Student: A cysteine at the very end of the target chain forms part of this binding site. The target is a FaeA/PapI family transcriptional regulator from Escherichia, and the binder is a nanobody.

The target sequence is: MKKNHSLIVRFLIAKKNIGVDNVSTREIADSIELTIYQARQQLEYLCQYGVVERISTERGRPTMWRIPC

The starting design is: QVQLQESGGGLVQAGGSLRLSCAASGRTSSITRMGWFRQAPGKEREFVATVIKLVDLPVYADFVKGRFTLSRDNAKNMVYLQMNSLKPEDTAVYYCGANVFSRTGGRQRYTLYWGQGTQVTVSS

Modelled complex:
């Protein structure tokens, strides 16, 4: 579980470094070979501890995530 | 709520090494990231290195190029920056910074705390 947390954070940092601040749960899941459900669970945990932020979206749009400033 | 104290700065010749230390005190359990920024005269403060505490992940600015290593002592809430192969352009005041996470009224909030800085001077 710690390994997946670290992989997600590394991926988000890499995206931020190329100017992409917000990343969907699906893209995160695909990048580290998790199901969407598994990725969401990992992201919710990281969010609970303030490591990532959930970006509020309108109904029907995918949940997005970013590294906080 | 969080106090940061840097130490270890000084004067060193090009090619030399220094080790900076930062001690955190206060409500340190809420620190999510801790690390180093620097500011040269007439320039903006720039990122050097940080560690994301929960996942113990160090992140470095591109200009570091393997010359600096960030490490941490969890038991003492200490962060260290080992600086090797120093160059005159590394001359700056180095600041310890900590990003603190909290919830106020159900909203997540991040507060950035700074130390007073420690001078690093690299002579040619």
């Amino acid at each position: 579980m710690k390994k997946n947390h670290s992989l997600i954070v590394r991926f988000l940092i890499a995206k931020k470094n190329i100017g992409v601040d917000n990343v969907s749960t699906r893209e995160i899941a695909d990048s580290i070979e998790l199901t969407i459900y598994q990725a969401r669970q990992q992201l919710e945990y990281l969010c609970q501890y303030g490591v990532v932020e959930r970006i509020s979206t309108e109904r029907g749009r995918p949940t997005m995530w970013r590294i906080p400033c | 709520q969080v106090q940061l104290q840097e130490s270890g700065g000084g004067l060193v010749q090009a090619g030399g090494s220094l080790r900076l230390s930062c001690a955190a005190s206060g409500r340190t359990s809420s620190i999510t990231r801790m690390g180093w920024f620097r500011q040269a005269p007439g320039k903006e403060r720039e990122f050097v290195a940080t560690v994301i505490k929960l996942v113990d992940l160090p992140v470095y600015a591109d200009f570091v190029k393997g010359r600096f290593t960030l490490s941490r002592d969890n038991a003492k809430n200490m962060v260290y920056l080992q600086m090797n192969s120093l160059k005159p352009e590394d001359t700056a005041v180095y600041y310890c910074g900590a990003n603190v996470f909290s919830r106020t009224g159900g909203r997540q909030r991040y507060t950035l705390y700074w130390g007073q800085g420690t001078q690093v001077t690299v002579s040619s």

Tutor: That cysteine, Cys69, belongs to a site built from both helices and loops. All structures and binding effects here are computed, and none of these binders has been made or tested. Numbering runs sequentially along each chain, without an antibody scheme, and every mutation is in the binder.

Student: What does p.Val55Tyr do in CDR2?

Tutor: Predicted affinity decreases sharply. In the starting design, Val55 rests against the target's helical His5 and Ser6, whereas the tyrosine candidate cannot be placed reliably. A large aromatic ring probably needs more room than this spot offers.

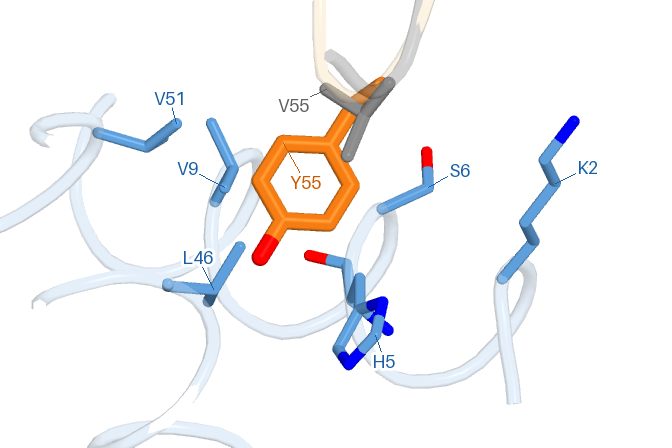
The p.Val55Tyr candidate is laid onto the earlier pose, with the old side chain gray, the new one orange, and target residues including His5, Ser6 and Val9 blue. Dashes in these pictures mark polar contacts in a single prediction; the text goes by what most predictions agree on, which may be fewer bonds.

Student: And next door, p.Leu54Asn?

Tutor: It is expected to hurt a great deal. Leu54 nestles against target Tyr45, Tyr49 and Val51, a patch of aromatic and aliphatic surface. Asparagine yields no dependable pose. It is close to leucine in size, but its amide would likely give up water with little in return.

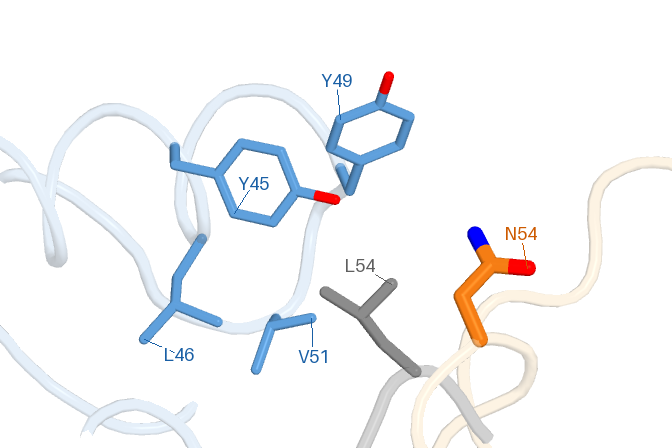
Mutation p.Leu54Asn is shown beside target Tyr45, Tyr49 and Val51.

Student: How does p.Gln108Tyr fare in CDR3?

Tutor: Predicted affinity decreases. Gln108 hydrogen-bonds to the backbone of target Cys47. The arrangement with tyrosine is uncertain, but a rigid ring may be unable to put a polar group where the flexible glutamine does.

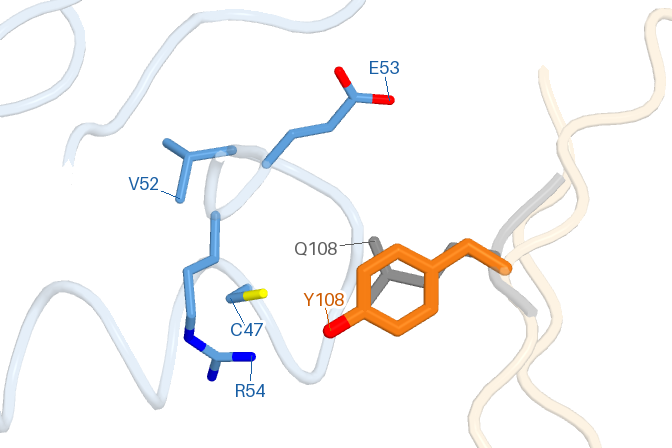
Target Cys47, Glu53 and Arg54 appear with p.Gln108Tyr.

Student: What about p.Leu54Val?

Tutor: This is expected to hurt, though less than asparagine. No convincing pose emerges. Valine keeps the hydrocarbon character that suits target Tyr45, Tyr49 and Val51, but it is shorter and may not reach across that patch.

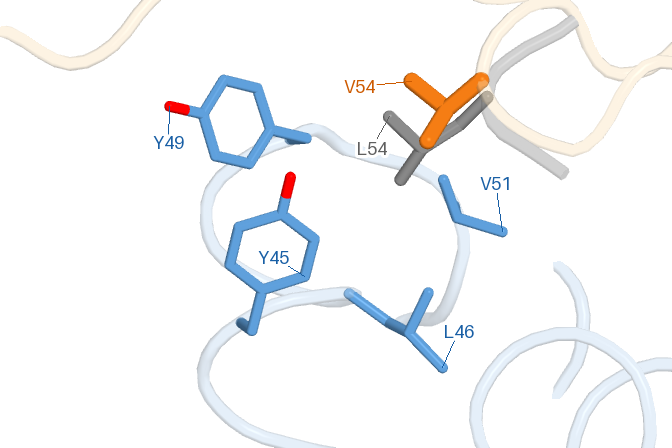
Mutation p.Leu54Val is drawn with target Tyr45, Tyr49 and Val51.

Student: What happens with p.Phe101Ser in CDR3?

Tutor: The modelled affinity decreases. Phe101 lies against target Tyr49 and Gly50, where a helix gives way to a loop. Glycine has no side chain, leaving backbone accessible to a flat ring. Serine presumably cannot cover that surface, although its own contacts are unresolved.

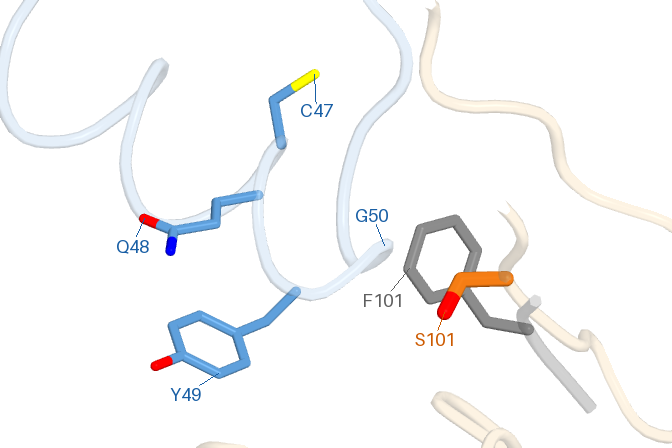
A close-up shows p.Phe101Ser near target Tyr49 and Gly50.

Student: And p.Tyr110Val, further along that binder loop?

Tutor: It is also expected to hurt. Tyr110 hydrogen-bonds to the backbone of target Gly50 and leans on Gly50, Glu53 and Pro68. The valine candidate has no settled placement, and its small side chain plausibly lacks the reach to span those residues.

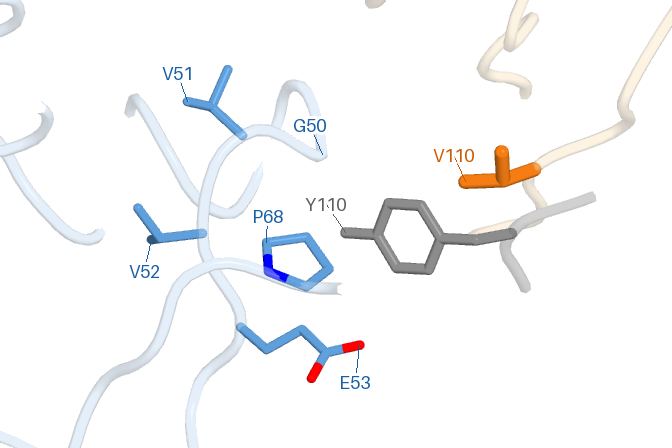
Mutation p.Tyr110Val appears with target Gly50, Glu53 and Pro68.

Student: How does the isomer swap p.Leu54Ile turn out?

Tutor: Predicted affinity decreases, and the pose becomes unreliable. Isoleucine matches leucine in size and greasiness but branches closer to the backbone, as valine does. That suggests the patch at target Tyr45, Tyr49 and Val51 selects for shape as well as hydrophobicity.

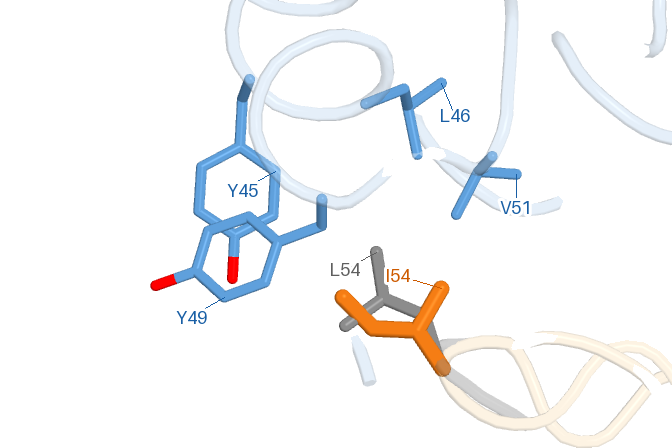
Target Tyr45, Tyr49 and Val51 are drawn around p.Leu54Ile.

Student: What does p.Tyr110Phe do?

Tutor: Removing that hydroxyl is expected to hurt. Phenylalanine retains a ring that could meet target Glu53 and Pro68, so losing the hydrogen bond to Gly50 is a reasonable explanation. Without a trustworthy pose, it remains an inference.

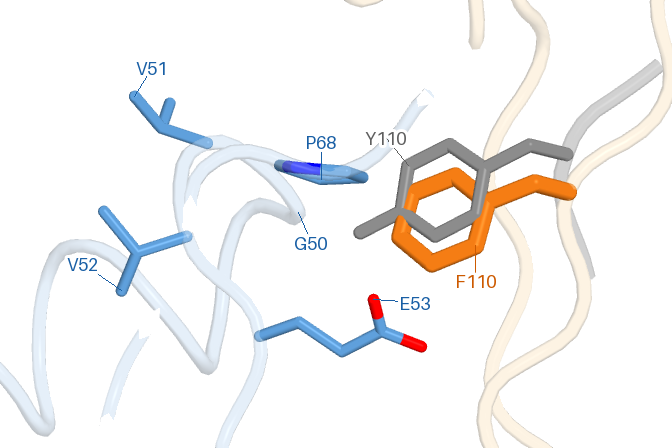
Mutation p.Tyr110Phe is shown near target Gly50, Glu53 and Pro68.

Student: And p.Phe101Leu?

Tutor: Here predicted affinity decreases. Leucine is hydrophobic, but its branched end may be a poor substitute for a flat face against target Tyr49 and Gly50. The prediction leaves open where it would sit.

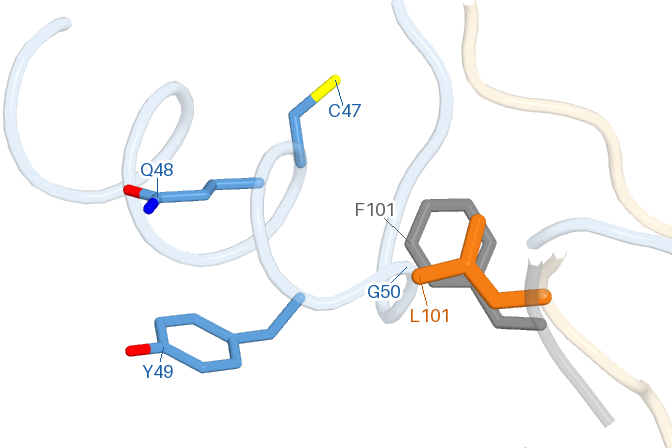
A close-up shows p.Phe101Leu with target Tyr49 and Gly50.

Student: What comes of combining p.Arg33Leu + p.Tyr110Leu?

Tutor: The pair is expected to hurt. Arg33, in CDR1, hydrogen-bonds to the backbone of target Pro68 and Cys69, and Tyr110 to that of Gly50. Leucine side chains cannot make such bonds. The candidate has no clear binding geometry, and the loss cannot be assigned to either mutation alone.

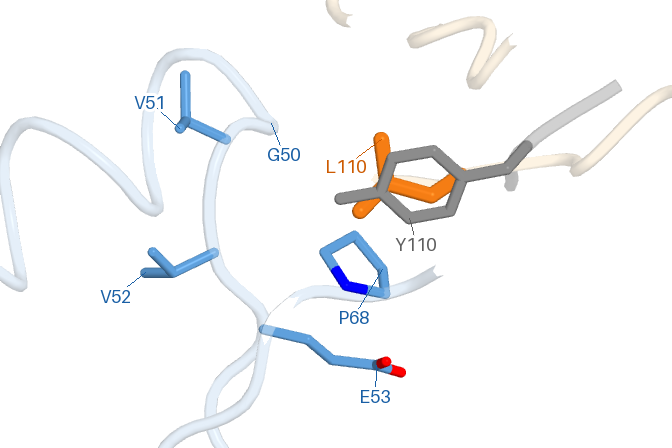
The p.Tyr110Leu part of the pair appears with target Gly50, Glu53 and Pro68.

Student: How about p.Tyr110Met?

Tutor: Computed affinity decreases, with no reliable placement. Methionine is long and adaptable, but it has neither ring nor hydroxyl, so it probably cannot reproduce tyrosine's mix of packing and hydrogen bonding around target Gly50.

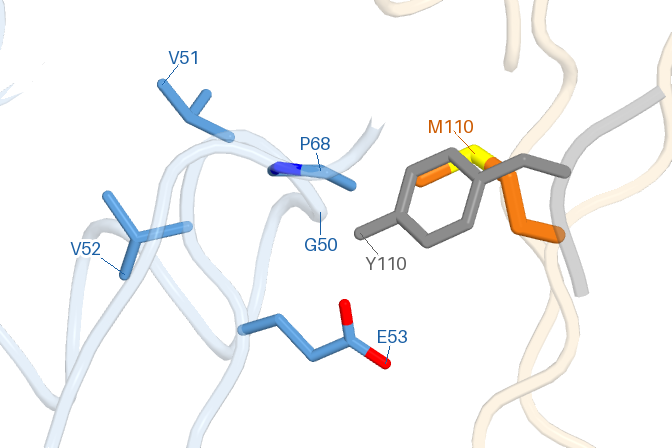
Target Gly50, Glu53 and Pro68 are shown with p.Tyr110Met.

Student: What is the effect of p.Phe101Asp?

Tutor: A large decrease in predicted affinity. The ring covering target Tyr49 and Gly50 is gone, and the complex is poorly defined. A negative charge near the carbonyl oxygens at a helix end should be unfavorable, which may explain why aspartate fares worse than serine.

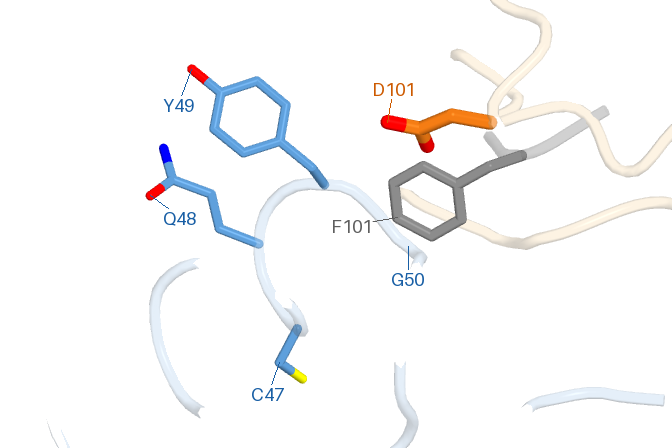
Mutation p.Phe101Asp is drawn beside target Gln48, Tyr49 and Gly50.

Student: And p.Val55Ile?

Tutor: That is expected to help, and it enters the working design. Valine touches target His5 and Ser6, while isoleucine touches His5 and Val9, a helical turn along. The extra carbon seems to reach a hydrophobic partner without the bulk of tyrosine.

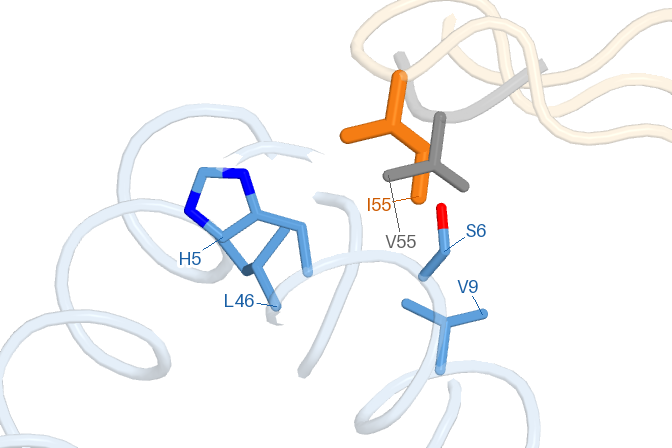
A close-up shows p.Val55Ile with target His5, Ser6 and Val9.

Student: On that background, what does p.Arg33Tyr do?

Tutor: Predicted affinity is essentially unchanged, so Arg33 stays. Tyrosine trades the backbone hydrogen bonds to target Pro68 and Cys69 for one to Val51, and rests against Val51 and Pro68. Elsewhere, binder Ile52 gains contact with target Val9, while binder Gln108 meets Glu53 and hydrogen-bonds to the backbone of Arg54. The gains and losses appear to cancel.

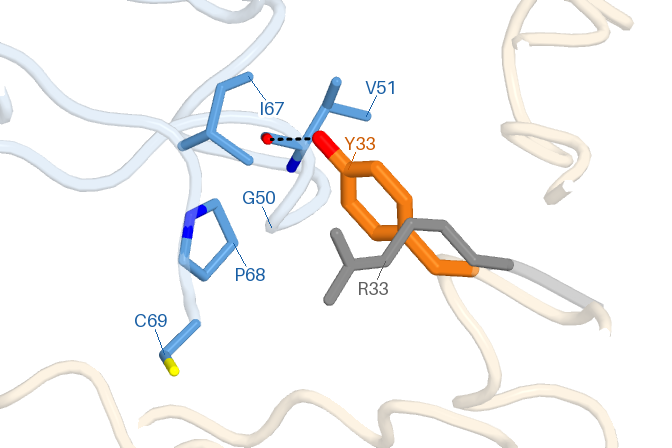
Mutation p.Arg33Tyr appears with target Val51, Pro68 and Cys69.

Student: How does p.Leu57Glu + p.Tyr110Leu fare?

Tutor: Together they are expected to hurt badly. In the working design, CDR2's Leu57 lies along target Ser6, Val9 and Arg10, and Tyr110 against Gly50 and Pro68. Neither replacement can be located with confidence. Glutamate might pair with Arg10, but would also bring charge close to hydrophobic Val9. Neither mutation is tried alone, so their shares are unknown.

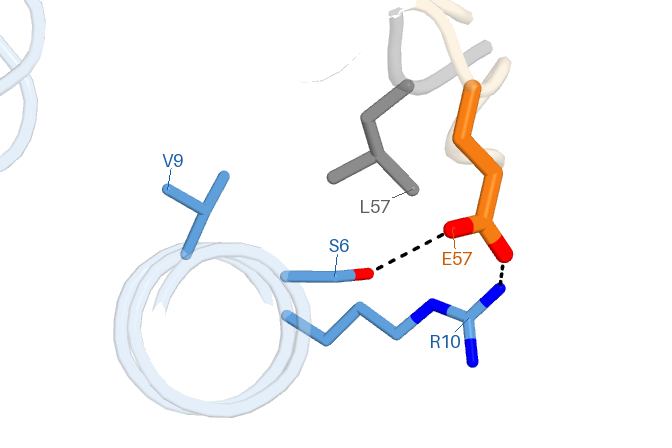
The p.Leu57Glu part of the pair is shown with target Ser6, Val9 and Arg10.

Student: What about p.Phe101Ile?

Tutor: Predicted affinity decreases steeply, and no credible pose replaces the ring's contact with target Tyr49 and Gly50. A side chain branched close to the backbone may be especially awkward on a surface that suits something flat.

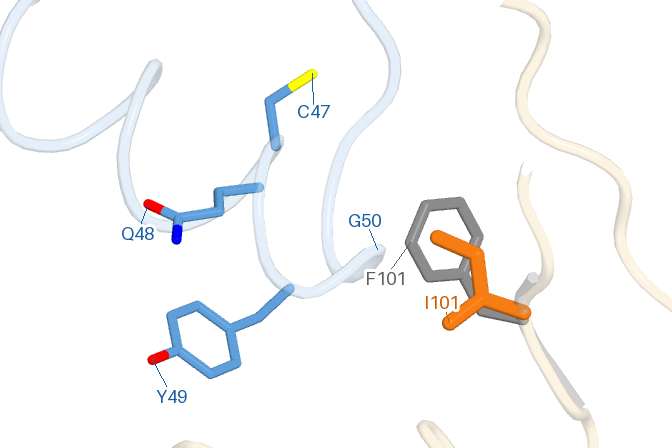
Target Tyr49 and Gly50 are drawn with p.Phe101Ile.

Student: What happens with p.Pro58Thr in CDR2?

Tutor: Predicted affinity increases greatly, and the mutation joins Ile55 in the working design. Pro58 only grazes target Arg10, whereas Thr58 hydrogen-bonds to it through the binder's backbone. Binder Ile52 also gains contact with target Val9, and binder Leu112 with Cys69. Proline restricts backbone geometry, so removing it may let the loop settle better. The benefit need not come from threonine's hydroxyl.

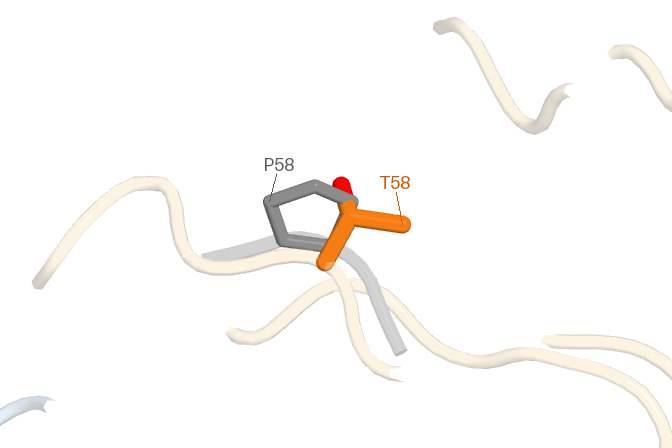
Mutation p.Pro58Thr is shown with no target residue close enough to be drawn.

Student: With Ile55 and Thr58 in place, what does p.Phe101Leu do?

Tutor: It is again expected to hurt, so Phe101 stays. This time the contacts are resolved: leucine keeps target Gly50 but loses Tyr49. Binder Thr32 picks up Gly50, and binder Gln108 regains its hydrogen bond to the Cys47 backbone, apparently without compensating. That supports the idea that the ring's contact with Tyr49 matters.

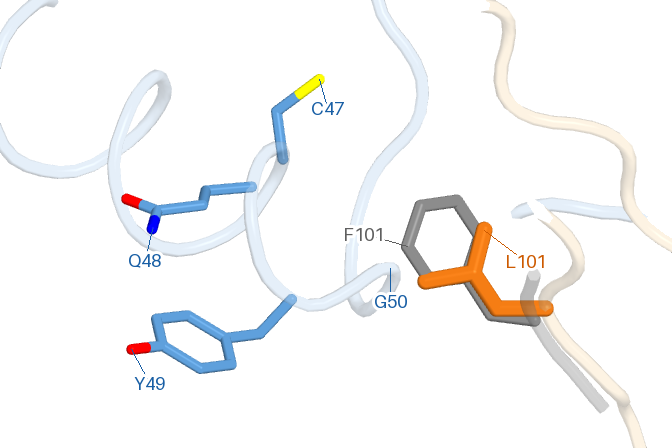
Mutation p.Phe101Leu appears beside target Cys47, Gln48, Tyr49 and Gly50.

Student: And p.Ile52Val + p.Arg103Lys?

Tutor: Predicted affinity increases, and both enter the working design. In CDR2, Val52 keeps contact with target Val51 but gives up Val9. In CDR3, Arg103 hydrogen-bonds to the backbone of target Gln48, which lysine merely brushes. Meanwhile, binder Asn99 recovers a hydrogen bond to the Cys69 backbone that is also present in the starting design. The mutated residues both lose contacts, so these do not explain the gain, and neither mutation can take the credit alone.

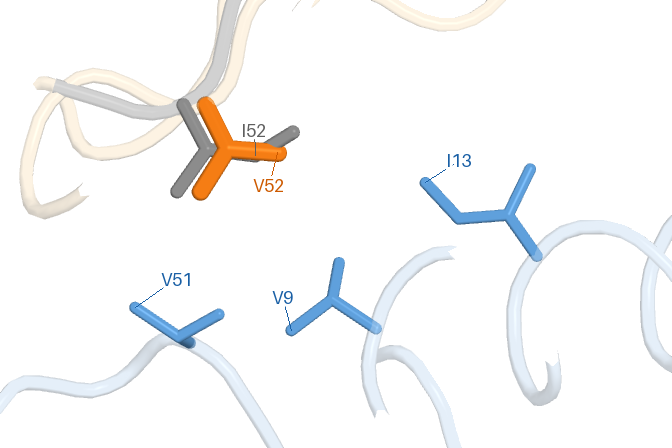
The p.Ile52Val part of the pair is drawn with target Val9, Ile13 and Val51.

Student: Which design comes out best overall?

Tutor: The one carrying p.Ile52Val + p.Val55Ile + p.Pro58Thr + p.Arg103Lys. Its predicted affinity is far higher than the starting design's, and its interface is modelled with confidence.

Its sequence is: QVQLQESGGGLVQAGGSLRLSCAASGRTSSITRMGWFRQAPGKEREFVATVVKLIDLTVYADFVKGRFTLSRDNAKNMVYLQMNSLKPEDTAVYYCGANVFSKTGGRQRYTLYWGQGTQVTVSS

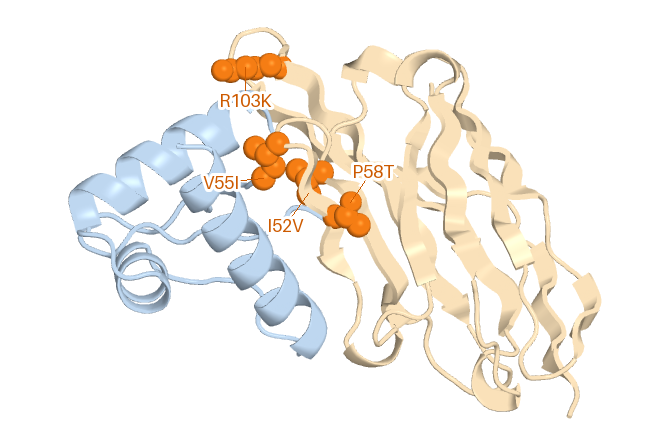
The whole final complex is shown with the target pale blue, the binder pale orange, and the side chains that differ from the start as orange spheres.

Student: So what does this target want from a binder?

Tutor: The predictions favor a closely fitted hydrophobic CDR2. That means leucine at 54 against target Tyr45, Tyr49 and Val51, and isoleucine at 55 against His5 and Val9. Binder Val52, Leu57 and Val59 extend that surface, and framework Phe47 meets target Asn17. At 58, threonine is strongly favored over proline, with the binder backbone bonding to target Arg10.

In CDR3, they favor phenylalanine at 101 over target Tyr49 and Gly50, and tyrosine at 110 across Gly50, Glu53 and Pro68, although that tyrosine's initial hydrogen bond is absent from the final model. Binder Arg33 and Asn99 hydrogen-bond to the backbone of the target's tail, and Leu112 rests against its terminal cysteine. Position 33 also tolerates tyrosine.

The predictions argue against a bulky ring at 55, polar or beta-branched residues at 54, and giving up either aromatic ring at 101 or 110, particularly for aspartate or isoleucine at 101. Even conservative swaps can lower predicted affinity here, so side-chain shape deserves as much attention as hydrophobicity.